Researcher: A tyrosine offering its hydroxyl amid greasy side chains stands out at this site on a DUF2059 domain-containing protein from Roseimicrobium. We start from a two-helix minibinder.

Target: MKILKTTFLAAFILPAALLHAEPSAENLAAAKKLADTINLKEQMDAGFAAMMPMVDQLSQQLKLDAAGKAELVQLYKDWFEKDLDQAKMMGNIVTLYAETFTVQELDGLRDFYQTPLGKKALKVLPEIMQKGAQLGMDEAKTKEQALMTRLNAFIEKHKPKN

Starting binder: MKSSSSSLSSLTSRIRRHVALFIAGFVLFIGDFLIPDLHIAAAQSDGGNKEHFRSLAPRLEKKLFDLADDFIDDFLDDDDD

Co-folded model of the target and the binder:
């Protein structure tokens, strides 16, 4: 069932049961403080924004005019803001941090992000990820024909023989 | 010949592919926040804990890619009734 698998993916980026036992209240509290320090909501917003060039690509493939493109962008925004349970996703990420790190390590990460270098990292990382994704997409596009050539050879090798 | 009908079906398939790749990419982007923190924790740790955190990064990355790949397969090829 697609609904159950979609909920599983959104709620289960990383398997908590494979890392450690359930976290203590102290670990959860430290993880929440870290999440506040890194502004986890802002990081999620940056991640969504970083994926929007793919929506522009779809708009071009559909040959949408400016109004159609704006409607398509709003569809993805509505999904992100209204349909995606962001509070649940952030809570699951907090739990994952609490299960992965000790209180001392969570406090250490929080201290790092409060340094000038740590603050810079939080500010620039989403932009680097966005630009990196665009650079990777651009390179992949210039090499699309090379991949198709390899795939055609693979398909020929593995198609049924008469 | 029904070439207009087949064009609509092909378009729907491309839209489903783009949605699957968008969601998988978004999930992978969000998951990548943990990898740098594992490296920072390793730098702050002593002995066996240092190696523990360093070994978690490739395992977590693999798990993230496997989950995204399974999602894409299920979303695009939901015909394994």

Modeller: That is target Y97, hydrogen-bonded, along with target Y113, to binder D37. The binder's first helix makes most of the contacts, largely hydrophobic ones. All structures and binding changes here are predictions, not measurements. Each design is built on the best design so far and compared with it.

Researcher: Does P36R make the binder bind the target better?

Modeller: Yes, predicted binding goes up, so it stays. The first-helix proline has no lasting contact, while arginine reaches target L125, though binder F26 loses target M51. Proline disrupts helices, so removing it may matter as much as the new contact.

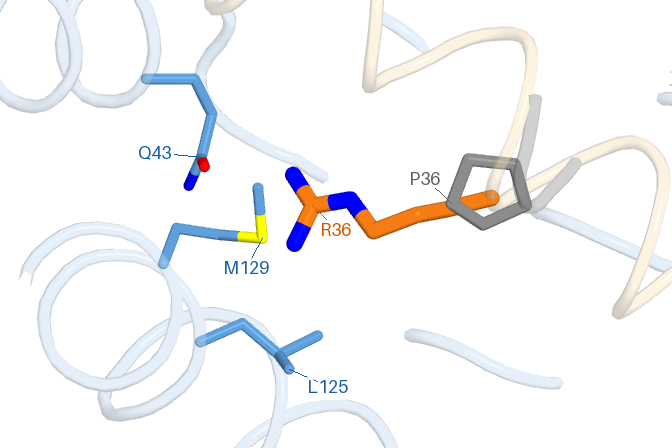
Close-up of P36R near target Q43, L125 and M129, with the old side chain gray, the new one orange and target residues blue. Each close-up shows one of several predicted models, with close polar atoms joined by dashes; a bond that most other predictions lack is treated as absent in the text.

Researcher: Will F22L+F33W+Q44R let the binder engage the target more strongly?

Modeller: No, less strongly in the prediction, and we drop it. No reliable bound arrangement emerges. Binder F22 normally nestles among target F48, M51, M54, V55 and Y76, a pocket leucine may underfill. But the bulkier W33 or charged R44, also on the first helix, could be responsible.

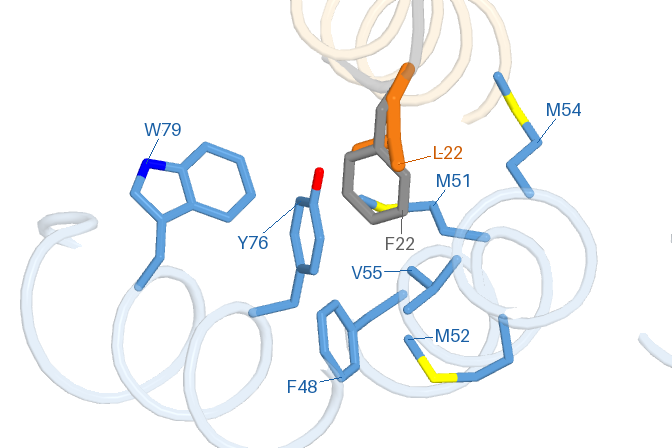
Close-up of F22L with target F48, M51, V55 and Y76.

Researcher: How would V27I+F29W+D78K change engagement?

Modeller: It leaves modelled engagement about unchanged, so it isn't kept. On the first helix, tryptophan extends position 29's reach to target P126 and Q130, while I27 holds target F12 but loses F8. Position 78, on the second helix, has no stable partner either way.

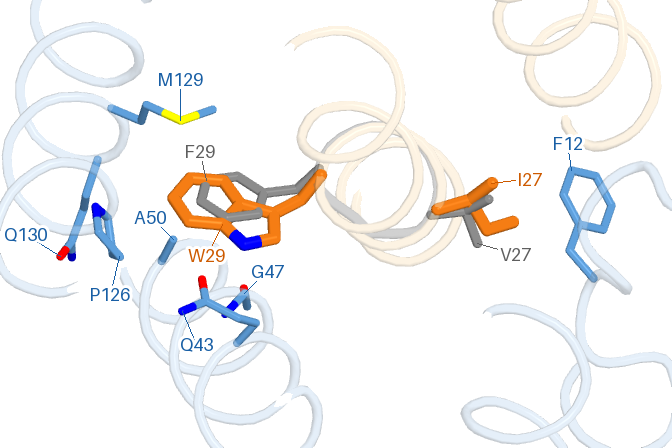
Close-up of F29W and V27I with target F12, A50, P126 and Q130.

Researcher: Does L67S improve binding?

Modeller: No, predicted binding stays about the same, and leucine remains. Serine gives up this second-helix position's contact with target A11, suggesting that contact contributes little.

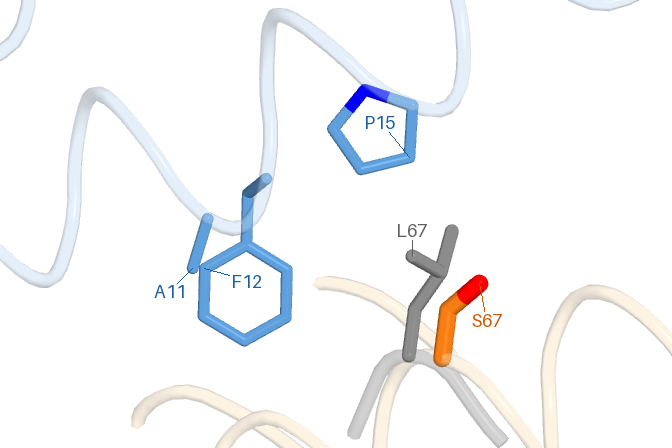
Close-up of L67S with target A11, F12 and P15.

Researcher: Will L11R+Q44L+F53L give stronger engagement?

Modeller: Yes, stronger in the model, making this the best design so far. R11 stays against target L62, and second-helix L53 keeps target F101 and E105. L44 now brushes target L109 as well as G108 and F112, and binder A41 also gains L109. Leucine plausibly suits that oily patch better than glutamine, but no single change can claim the gain.

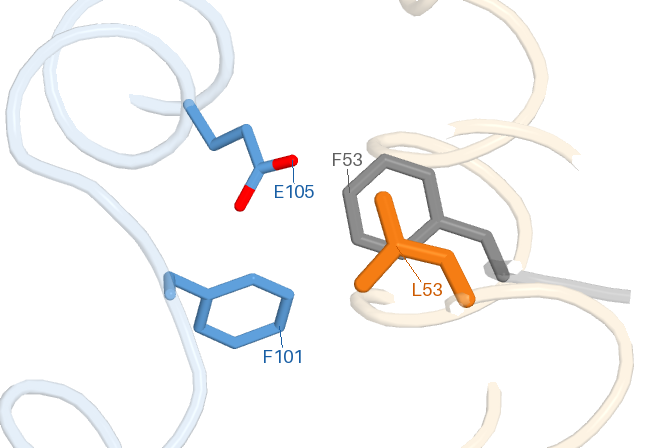
Close-up of F53L with target F101 and E105.

Researcher: How would F29W alone affect engagement?

Modeller: Predicted engagement is essentially unchanged, so F29 stays for now. The larger ring adds target A46 to G47, A50, P126 and M129. Apparently phenylalanine already covers this surface adequately.

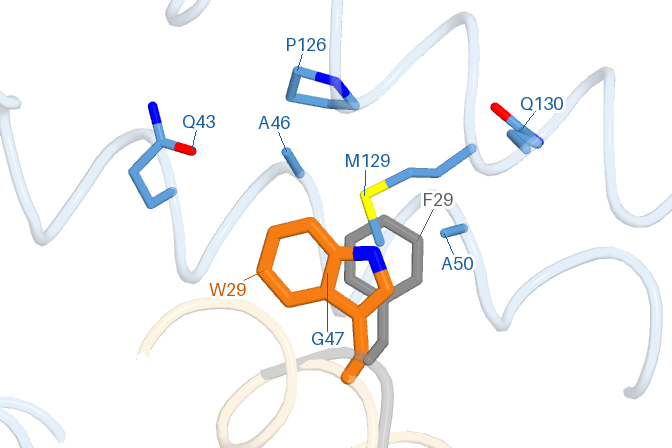
Close-up of F29W with target A46, G47, A50, P126 and M129.

Researcher: Does H18S+F29W+N49A make it bind better?

Modeller: Yes, predicted binding rises, and all three carry forward. S18 still meets target L58, second-helix A49 only grazes target E105 as asparagine did, and W29 again adds target A46. Nearby, binder F22 trades target M54 for M52, and binder I30 trades target M44 for I93. Since F29W alone is neutral, the smaller residues or the combination probably matter, though the contacts don't show how.

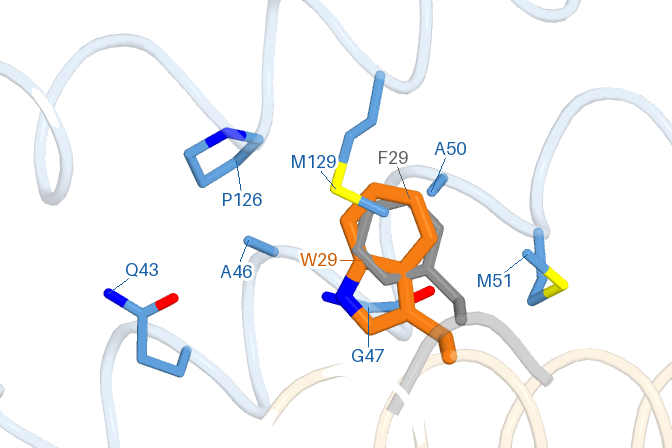
Close-up of F29W with target A46, A50, P126 and M129.

Researcher: Will V19A+F33I+H52R let it engage more strongly?

Modeller: Yes, the model has it engaging more strongly, and this becomes the best design so far. On the second helix, H52 has no regular partner, whereas the longer, positive R52 forms a salt bridge with target E105 and a hydrogen bond to target T100's backbone. I33 keeps target Q43 but loses a backbone hydrogen bond to Y97, and position 19 still skims target Y76. Binder I15 and I30 also gain hydrophobic contacts. R52 is an appealing explanation, but it isn't tested alone.

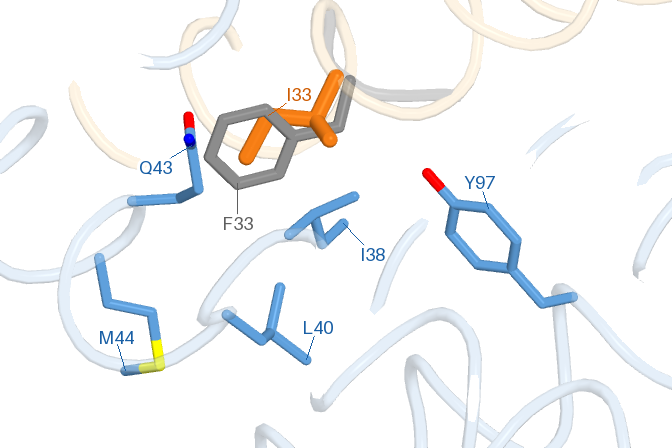
Close-up of F33I with target Q43, M44 and Y97.

Researcher: What would L21M+V27M+D78E do to engagement?

Modeller: It makes little predicted difference and is set aside. M21 lies against target M54 as leucine does, and M27 adds target F8 to F12. Position 78 loses its faint contacts, and binder I30 loses target M89. Flexible methionines seem tolerated here without an evident advantage.

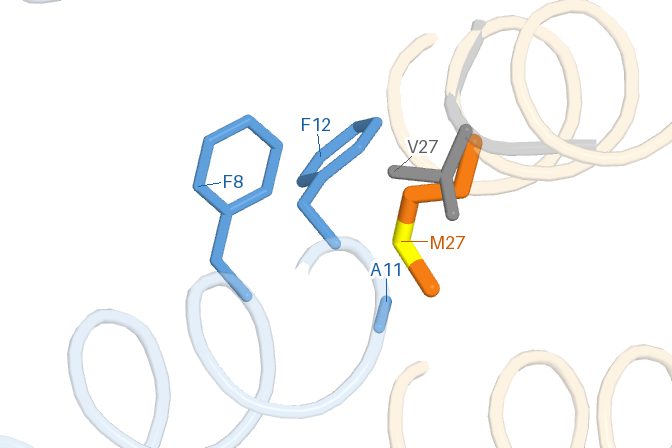
Close-up of V27M with target F8, A11 and F12.

Researcher: Does D37E improve binding?

Modeller: No, it is predicted to bind worse, so D37 stays. Aspartate hydrogen-bonds to both target Y97 and Y113. Glutamate keeps the Y113 bond and touches target F101, but loses the Y97 bond, while binder I15 loses target L58. The charge is identical, so the extra carbon probably puts the carboxylate out of position between the hydroxyls.

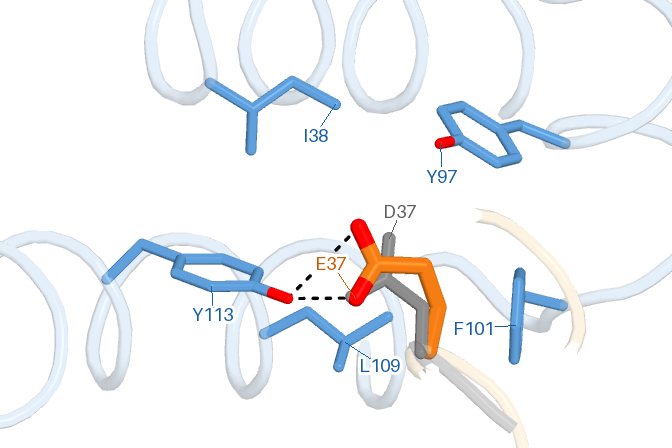
Close-up of D37E with target Y97, F101, L109 and Y113.

Researcher: Will A19M+I33N+A41Y strengthen engagement?

Modeller: No, modelled engagement is far weaker, and we discard it. First-helix A41 fits against target F101 and L109, while tyrosine loses F101 and lies toward E105 and G108. N33 only brushes target Q43 and Y97, and M19 still skims target Y76. Binder I15, F26 and V27 lose contacts too. Crowding at 41 could be shifting the helix, although the polar N33 or larger M19 may contribute.

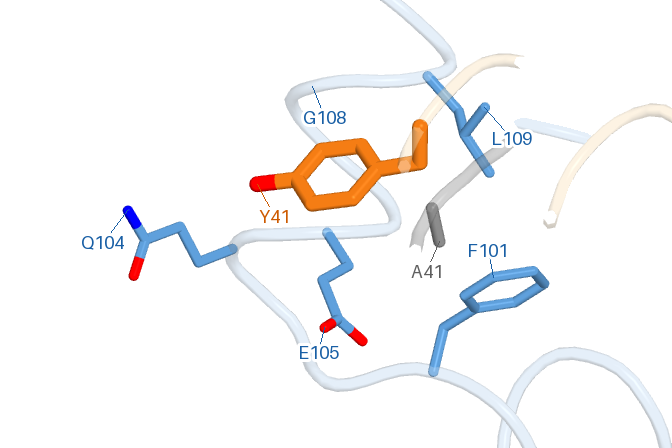
Close-up of A41Y with target F101, E105, G108 and L109.

Researcher: How would R11Q+A19H+D37N change engagement?

Modeller: It greatly weakens predicted engagement and isn't kept. The model finds no convincing complex, so only the old contacts offer clues. R11 hydrogen-bonds to target L62's backbone, which the shorter glutamine might miss. Neutral asparagine may accept the tyrosines' hydrogen bonds less well than D37, and histidine adds bulk near target Y76. These causes can't be separated.

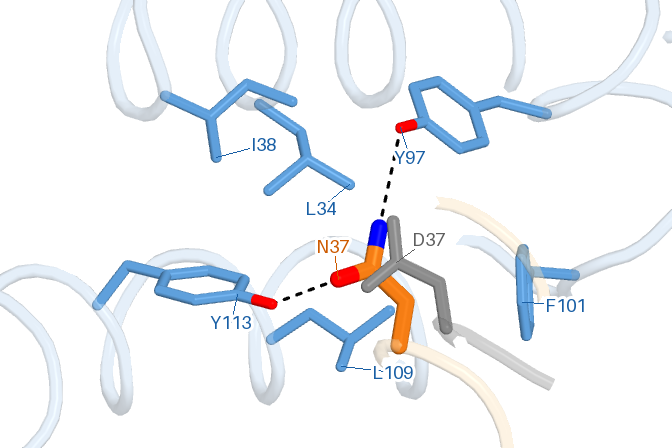
Close-up of D37N with target Y97, L109 and Y113.

Researcher: Does L34V make it bind better?

Modeller: No, computed binding is about level, and we retain leucine. The shorter valine on the first helix loses target F101 but keeps L96 and Y97, which seems sufficient.

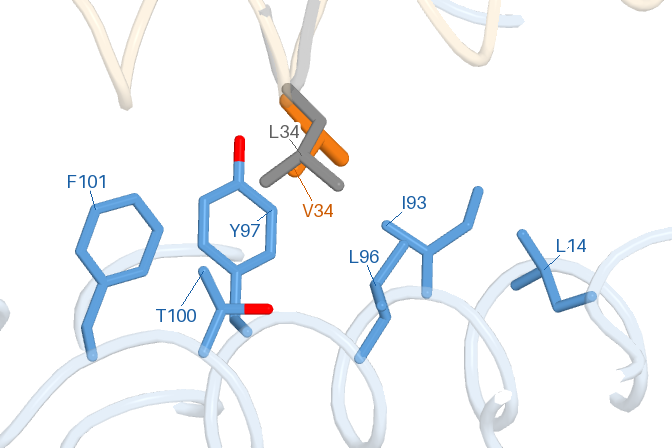
Close-up of L34V with target L96, Y97 and F101.

Researcher: Will L34V+F71V+D78Q make it engage more strongly?

Modeller: No, about as strongly by prediction, so nothing carries forward. V34 again loses target F101. On the second helix, V71 gives up target T7 and just grazes I3, while Q78 loses light contact with target I3 and L4. That end of the helix appears to contribute little.

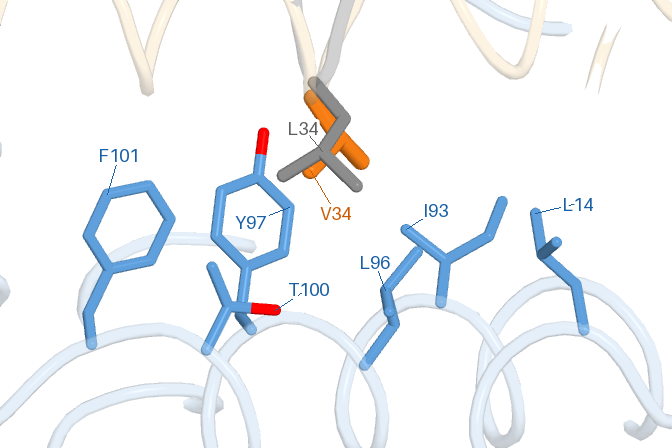
Close-up of L34V with target L96, Y97, T100 and F101.

Researcher: How would L38M+K63N+D81R affect engagement?

Modeller: Expected engagement hardly moves, and the best design so far stands. First-helix M38 adds target T100 to F101, second-helix N63 loosens contact with target P15, and terminal residue 81 has no steady partner. Binder V27 loses target F12. These differences may be minor or may cancel.

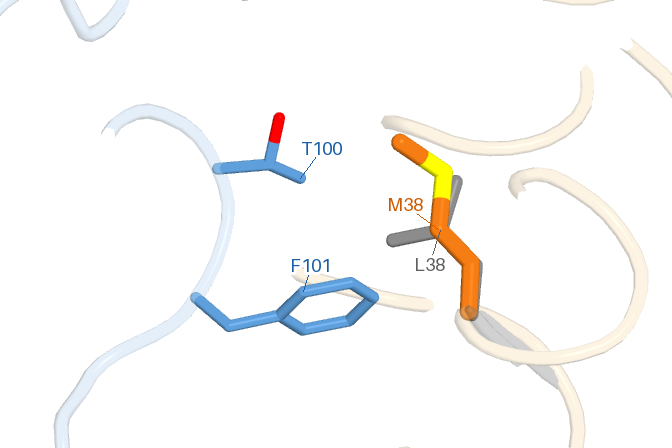
Close-up of L38M with target T100 and F101.

Researcher: Which design comes out best overall?

Modeller: The one combining P36R, L11R+Q44L+F53L, H18S+F29W+N49A and V19A+F33I+H52R. It is predicted to bind far better than the start, with a confidently modelled interface.

Final binder: MKSSSSSLSSRTSRIRRSAALFIAGFVLWIGDILIRDLHIAAALSDGGAKERLRSLAPRLEKKLFDLADDFIDDFLDDDDD

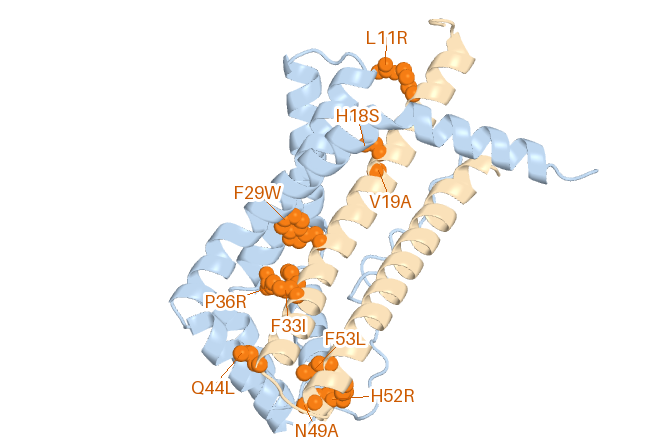
The whole final complex, with the target pale blue, the binder pale orange and side chains that differ from the start as orange spheres.

Researcher: So what does this target want from a binder?

Modeller: The predictions favor a long helix with a hydrophobic face: aromatics at binder 22 and 26 around target F48, either phenylalanine or tryptophan at 29, and aliphatic residues at 30, 34 and 40. They favor aspartate at 37, bridging target Y97 and Y113, and arginine over proline at 36, where it also bonds to Y113 in the final model. Arginines at 11 and 52 add polar contacts, though their benefit is only seen alongside other changes.

Avoid lengthening D37. More tentatively, since the evidence comes from combined changes, avoid removing its charge, shrinking F22, enlarging A41 or making 33 polar. Positions 67, 71 and 78 appear forgiving, and extra contact alone doesn't guarantee better predicted binding.